Student: An isoleucine sits amid a run of hydrophobic residues on the last strand of this target, a VapC family toxin from a type II toxin-antitoxin system in Bacteroidota.

The target reads: MNGIDLQAFCDTNIAIYLLSGDEHLAELLQGMDTKLSFITELELLSKPNITPGETVKTKAFINQCTVVDISPAIKKKVIEIRLKMKIKLPDAIIAASAITLGLPIITADKQFEKIPGLSAIIVNR

The starting minibinder reads: MLTLIALLARANRLKLKGYDIELFREVEEEDGKEIEYWVLVAENEDGETLTYYFADGKLQRVERRQ

Co-folded model of the target and the binder:
């Protein structure tokens, strides 16, 4: 590390873009300590009709990241978020994880900008 | 790339100061050449906008609008 240490969550769509070979996004995020929610791990590995080759590639990508599991603090935050706004449960889990750990989220989805307490960095492809 | 992680670090610092942050790629044509930028747009609650243009490993341009 050259003295600039950035830790951030990526939502599931950003992870999909990286797995699909988006070289510009990969270059932007290179050197970052990437956090993934456990729910993102599940969504990536439980993709319908996933092939063995895709599973190997997906696991290799996940192994380069830090996976954050559910916790009581994250569950409490998920409930708080969903009581205040209409948001799908997986997105709320990712947002709650980032808020609880005090980390920003990298996402292409502007809904995250509306979540109180969440630091969202929007990336448009 | 050292410069692009610095761009992300700038984005994070501006977010902590209360700006809404958007990053995207833009291609501009200058003197018959295409120049590809990573563009950082930061907008505060008052509608003030800062736009940073990164290319060739460095900050090329900063624009401010109110």
């Amino acid at each position: 590390m050259n003295g600039i240490d950035l830790q951030a969550f990526c939502d599931t769509n950003i992870a999909i873009y990286l797995l699909s070979g988006d070289e510009h996004l990969a270059e932007l995020l290179q050197g970052m300590d990437t956090k993934l929610s456990f729910i993102t791990e599940l969504e990536l590995l439980s993709k319908p009709n996933i092939t063995p080759g895709e599973t190997v590639k997906t696991k290799a990508f996940i192994n380069q990241c830090t996976v954050v599991d559910i916790s009581p603090a994250i569950k409490k935050k998920v409930i708080e978020i969903r009581l205040k706004m209409k948001i799908k449960l997986p997105d709320a889990i990712i947002a709650a994880s980032a808020i609880t750990l005090g980390l920003p989220i990298i996402t292409a989805d502007k809904q995250f900008e509306k979540i109180p307490g969440l630091s969202a960095i929007i990336v448009n492809r | 790339m050292l410069t692009l992680i610095a761009l992300l670090a700038r984005a994070n610092r501006l977010k902590l100061k209360g700006y809404d942050i958007e990053l995207f790629r833009e291609v501009e044509e200058e003197d018959g050449k295409e120049i590809e930028y990573w563009v950082l747009v930061a907008e505060n609650e008052d509608g003030e906008t800062l736009t940073y243009y990164f290319a060739d490993g460095k900050l090329q341009r900063v624009e401010r609008r109110q």

How do they meet?

Tutor: That isoleucine is the target's Ile121. The binder's first strand pairs with the backbone just beyond it, while its first helix lies across the target's Leu6, Leu28 and Pro104. All structures and binding effects here come from computation, not measurement. Mutations are always in the binder, and each mutant is compared with the parent, the best design so far.

Student: What comes of phenylalanine in place of Leu2 and arginine in place of Ala11?

Tutor: The pair is predicted to be severely damaging. Ala11, in the helix, rests on the target's Ile121, and Leu2 only grazes the target's Asn2. A long, charged arginine may not fit against Ile121, but the mutant has no reliable pose to check.

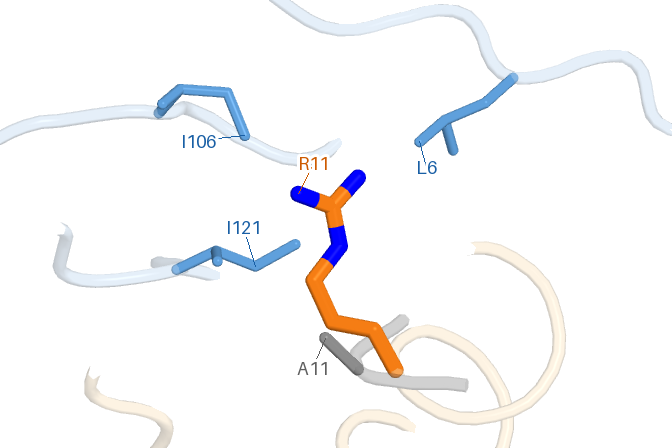
Arginine replacing Ala11, overlaid on the parent's pose near target Leu6, Ile106 and Ile121, with old side chain gray, new orange and target blue. Only one of the repeated predictions is pictured each time, with dashes for its possible hydrogen bonds; the text counts only contacts that most of the models share.

Student: And tyrosine in place of both Ala6 and Arg25?

Tutor: They are predicted to improve binding, and both carry forward. Tyr6 lies against the target's Ile4, which alanine hardly reaches. Tyr25 stays on the target's His24, without arginine's hydrogen bond. Either ring could supply useful packing.

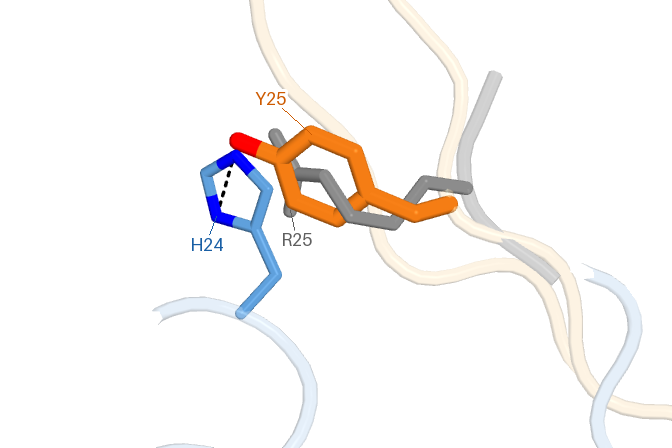
Tyrosine replacing Arg25, with target His24.

Student: What about serine in place of Glu22 and arginine in place of Glu36?

Tutor: This mutant is predicted to destabilize the complex. Serine loses Glu22's salt bridge to the target's Lys110 and hydrogen bond to its Asn124. Position 36 has no lasting target contact either way, but that doesn't clear the arginine.

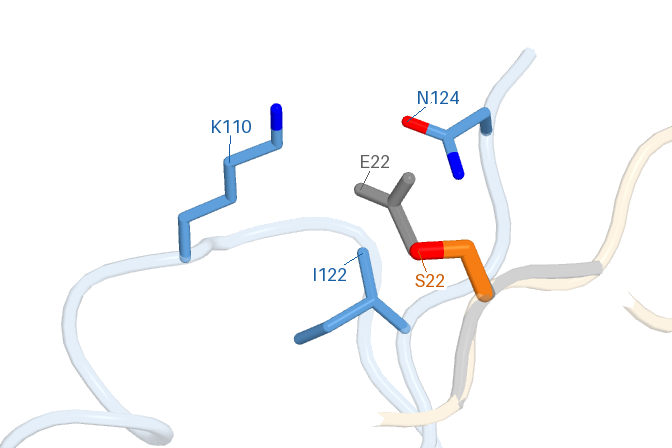
Serine replacing Glu22, with target Lys110, Ile122 and Asn124.

Student: How does isoleucine in place of Asn12 fare?

Tutor: It is predicted to be strongly advantageous, and becomes the parent. From the helix, asparagine touches the target's Leu6, whereas isoleucine also reaches Pro104 and Ile121. That nonpolar patch presumably prefers a hydrocarbon to an amide that needs hydrogen-bond partners.

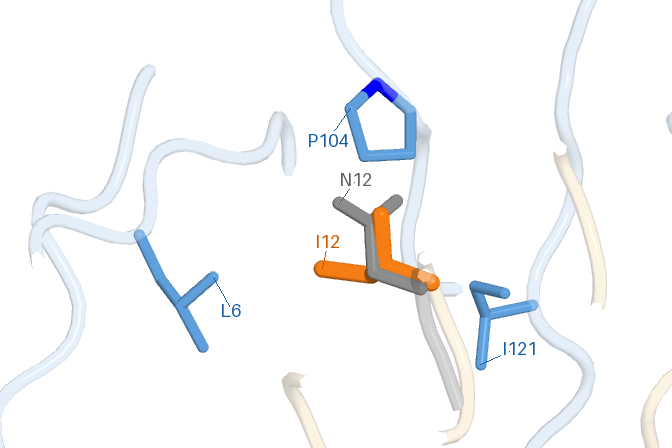
Isoleucine replacing Asn12, with target Leu6, Pro104 and Ile121.

Student: Take serine in place of Met1, tryptophan in place of Leu4 and threonine in place of Phe24.

Tutor: Together they are predicted to stabilize the complex, so all are kept. Ser1, unlike methionine, engages the target, through a backbone hydrogen bond to Gln30. Trp4 retains leucine's packing on the target's Glu27 and Leu28 and adds a hydrogen bond to Glu27. Thr24 adds one to the target's Asn124. The credit can't be divided.

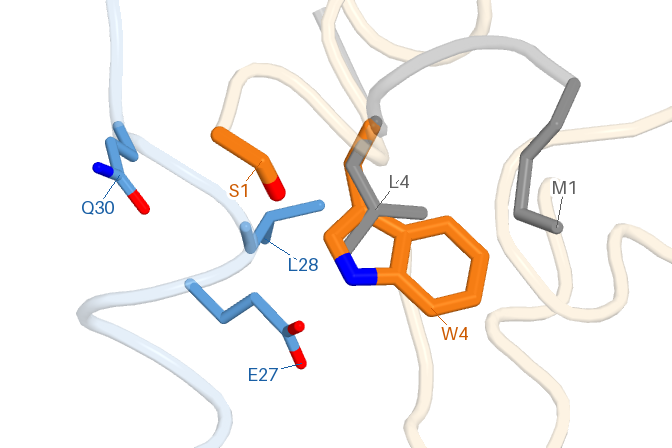
Tryptophan replacing Leu4 and serine replacing Met1, with target Glu27, Leu28 and Gln30.

Student: What does alanine in place of Lys15 do?

Tutor: It is predicted to improve binding, giving a new parent. Lysine lies along the target's Ser119 and Ala120, hydrogen-bonding to the latter's backbone. Alanine touches Ile121 and makes a backbone hydrogen bond to Ser119, while the binder's Leu16 gains the target's Leu103 and Pro104. Perhaps the smaller residue lets the helix settle.

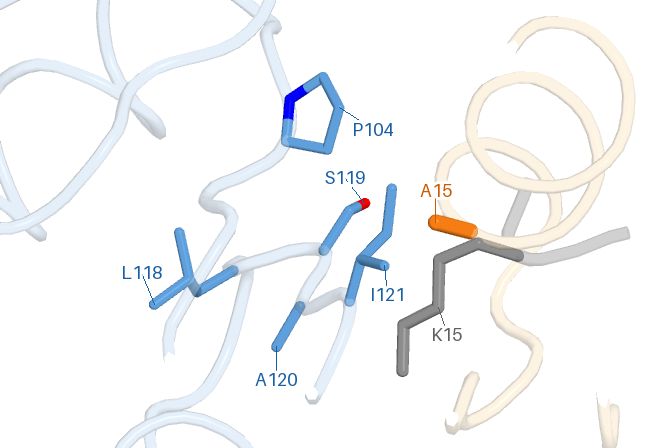
Alanine replacing Lys15, with target Pro104 and Leu118 through Ile121.

Student: And tryptophan in place of Ile12?

Tutor: It is predicted to be tolerated, without gain, so isoleucine stays. The ring covers the same target residues, Leu6 and Pro104, and hydrogen-bonds to Gln7's backbone. The binder's Ile5 and Leu16 each lose packing, possibly offsetting that.

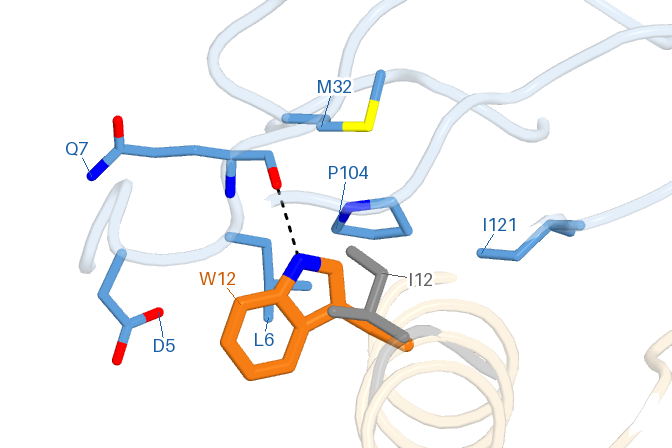
Tryptophan replacing Ile12, with target Leu6, Gln7, Pro104 and Ile121.

Student: Suppose we have methionine in place of Leu16 and leucine in place of Thr24.

Tutor: Predicted binding hardly changes, and the parent stands. Met16 keeps the target's Pro104 but not Leu103, and Leu24 touches its Asn124 without threonine's hydrogen bond. The binder's Glu22 also loses its salt bridge, so these polar links look dispensable.

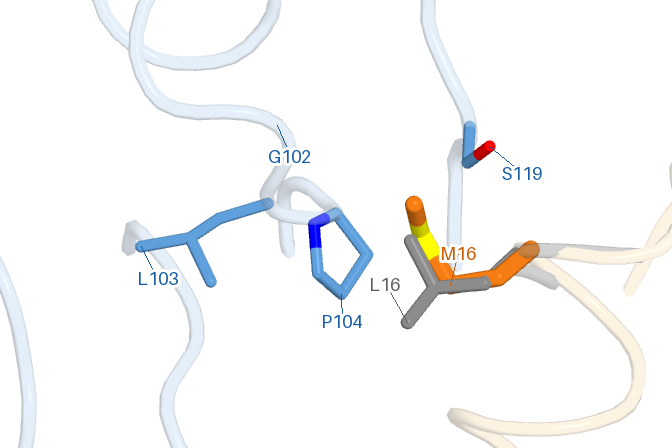
Methionine replacing Leu16, with target Gly102, Leu103, Pro104 and Ser119.

Student: What about proline in place of Leu2?

Tutor: It is predicted to be tolerated, with no advantage. Both residues rest on the target's Gln30, and this terminal loop probably accommodates proline's constrained backbone easily.

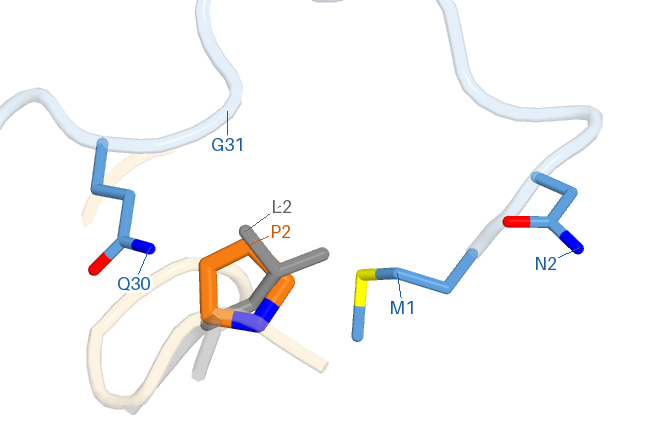
Proline replacing Leu2, with target Gln30 and Gly31.

Student: And glycine in place of Glu22?

Tutor: The predicted effect is neutral. Glycine gives up the links to the target's Lys110 and Asn124, but also escapes repulsion from its Glu113, which may compensate. So the lost salt bridge alone hardly explains the earlier serine mutant.

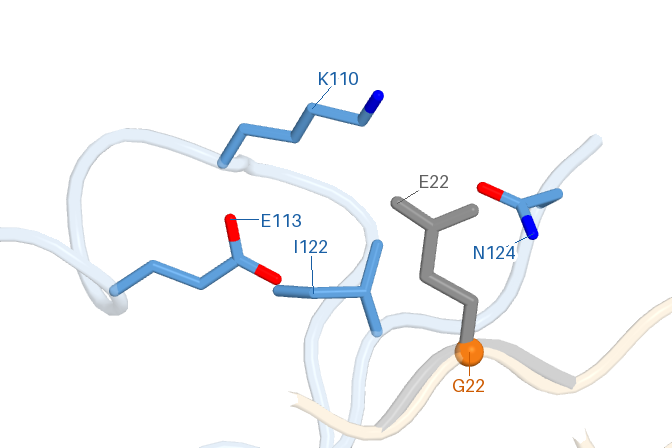
Glycine replacing Glu22, with target Lys110, Glu113, Ile122 and Asn124.

Student: Consider glycine in place of Ile5, alanine in place of Glu22 and tryptophan in place of Tyr25.

Tutor: These are predicted to be tolerated, leaving the parent in place. Gly5 nearly loses the target's Leu6, and Ala22 sheds glutamate's attractions and repulsion alike. Trp25 adds a hydrogen bond to the packing on the target's His24. Gains and losses may cancel.

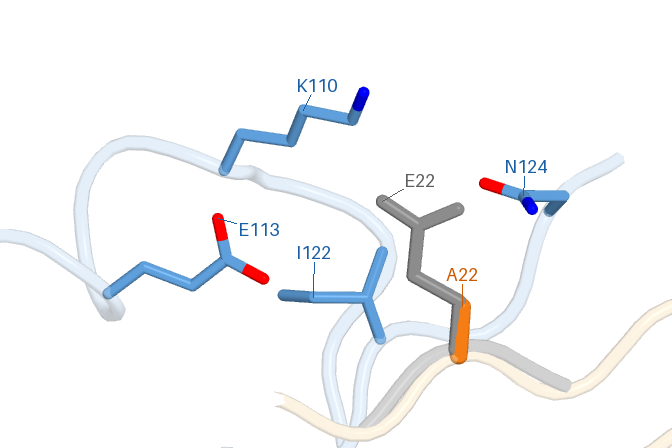
Alanine replacing Glu22, with target Lys110, Glu113, Ile122 and Asn124.

Student: How about methionine in place of Leu7?

Tutor: Binding is predicted to stay level. Methionine only brushes the target's Leu28, where leucine packs, but the binder's Leu23 picks up that contact.

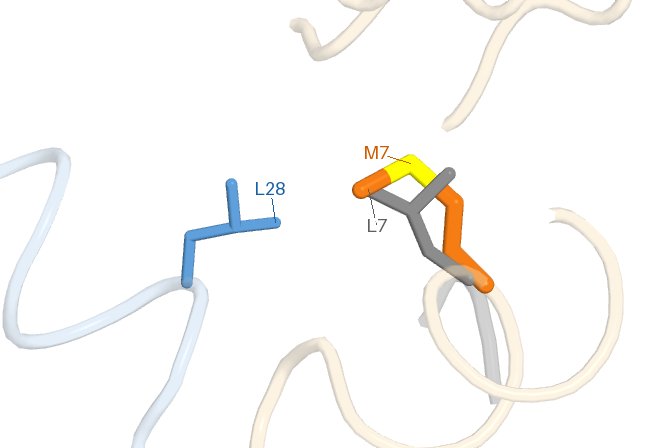
Methionine replacing Leu7, with target Leu28.

Student: What happens with arginine in place of Asp20?

Tutor: It is predicted to be tolerated, nothing more. Aspartate sits against the like-charged target Glu113. Arginine removes that repulsion but scarcely reaches the glutamate, and no salt bridge forms.

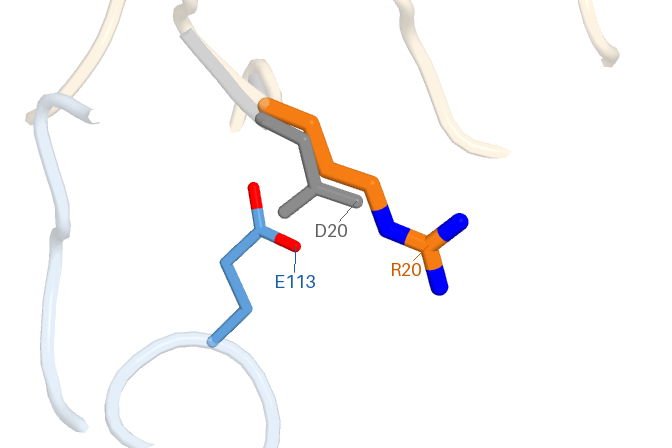
Arginine replacing Asp20, with target Glu113.

Student: And lysine in place of Ala11, aspartate in place of Ile12 and methionine in place of Leu16?

Tutor: This combination is predicted to impair binding drastically, and no dependable pose emerges. Met16 appears in an earlier neutral mutant, so suspicion falls on the charges. They would face the target's Ile121, Leu6 and Pro104, where shedding water is likely costly.

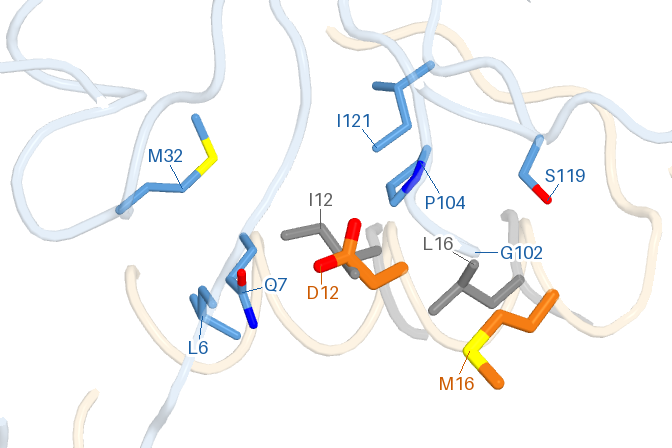
Aspartate replacing Ile12 and methionine replacing Leu16, overlaid on the parent's pose near target Leu6, Pro104 and Ile121.

Student: Take glutamine in place of Leu2, methionine in place of Ile21 and leucine in place of Glu36.

Tutor: They are predicted to be damaging. Gln2 slips off the target's Gln30. Met21 preserves the packing on its Ile121 and the pairing with Ile122. Leu36 trades repulsion from the target's Glu27 for contact with His24. Methionine favors strands less than isoleucine does, but the contacts reveal no clear cause.

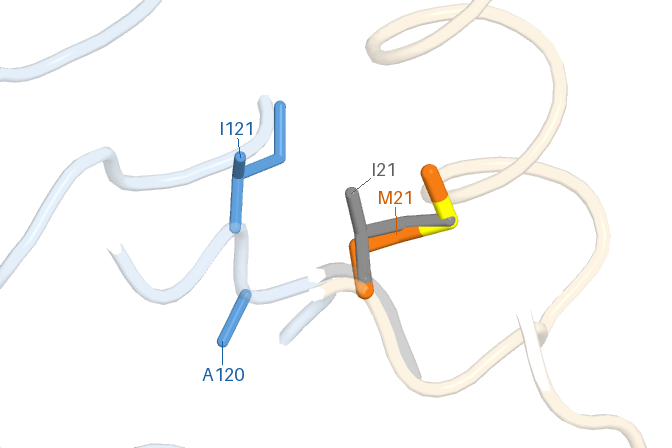
Methionine replacing Ile21, with target Ala120 and Ile121.

Student: What of phenylalanine in place of Leu7?

Tutor: No real change in binding is predicted. The ring sits on the target's Leu28 as leucine does, so extra bulk apparently adds little.

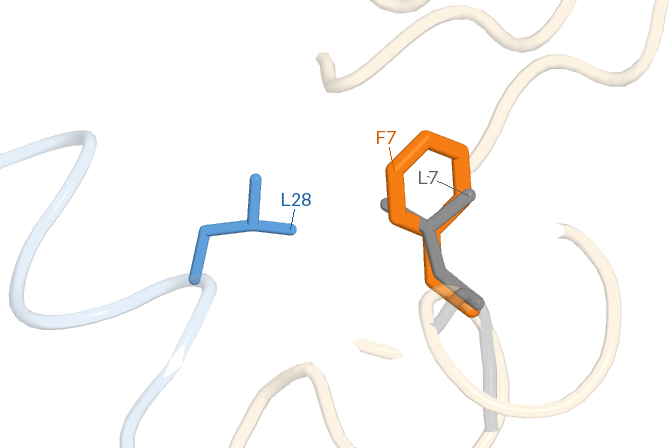
Phenylalanine replacing Leu7, with target Leu28.

Student: And proline in place of both Tyr6 and Tyr25, with isoleucine in place of Leu8?

Tutor: The set is predicted to be tolerated, though not adopted. The prolines give up the target's Ile4 and most of the contact with His24, and Ile8 moves from the target's Leu6, Leu29 and Met32 to Leu28. New helix contacts with the target's Asp5 might compensate.

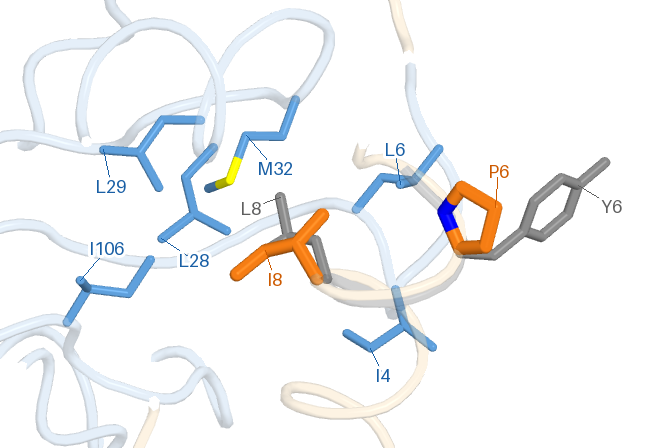
Isoleucine replacing Leu8 and proline replacing Tyr6, with target Ile4, Leu6, Leu28, Leu29 and Met32.

Student: What about serine in place of Ile5, isoleucine in place of Ala9 and tyrosine in place of Leu16?

Tutor: These are predicted to destabilize the complex. Ser5 largely leaves the target's Leu6, while Ile9 keeps it and adds the target's Met1. Tyr16 holds Pro104 but swaps Leu103 for a hydrogen bond to Gly102's backbone. Since an earlier mutant tolerates glycine at 5, bulk at 9 or 16 is a plausible, unproven cause.

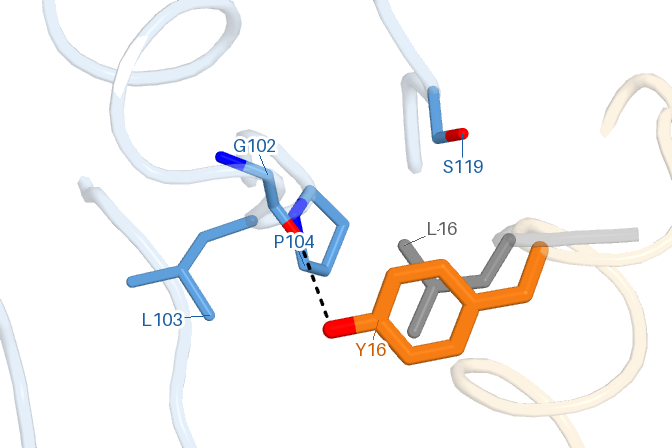
Tyrosine replacing Leu16, with target Gly102, Leu103, Pro104 and Ser119.

Student: Which design is best overall?

Tutor: The parent that arises with Ala15, which also carries Ser1, Trp4, Tyr6, Ile12, Thr24 and Tyr25. It has a confidently modelled interface and is predicted to bind far better than the start.

Its sequence is: SLTWIYLLARAIRLALKGYDIELTYEVEEEDGKEIEYWVLVAENEDGETLTYYFADGKLQRVERRQ

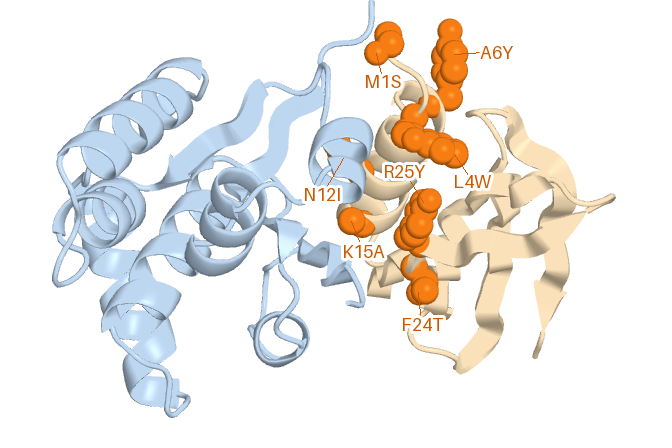
The final complex, target pale blue and binder pale orange, with side chains changed from the start as orange spheres.

Student: So what does this target want?

Tutor: The predictions favor a nonpolar helix face beside a paired strand. The clearest preferences are a hydrophobic residue at binder position 12, on the target's Leu6 and Pro104, and alanine over lysine at 15, beside Ile121. The binder's Ile21 and Leu23 cover Ile121 and pair with the backbone of Ile122 and Asn124, while its Trp4, Leu8 and Trp38 cover the region around the target's Leu28 and His24, though their individual worth is untested. Binder positions 7, 20 and 22 look permissive, and the salt bridge optional. From the combined mutants, the predictions argue against charges at 11 and 12 and, more tentatively, extra bulk at 9 or 16.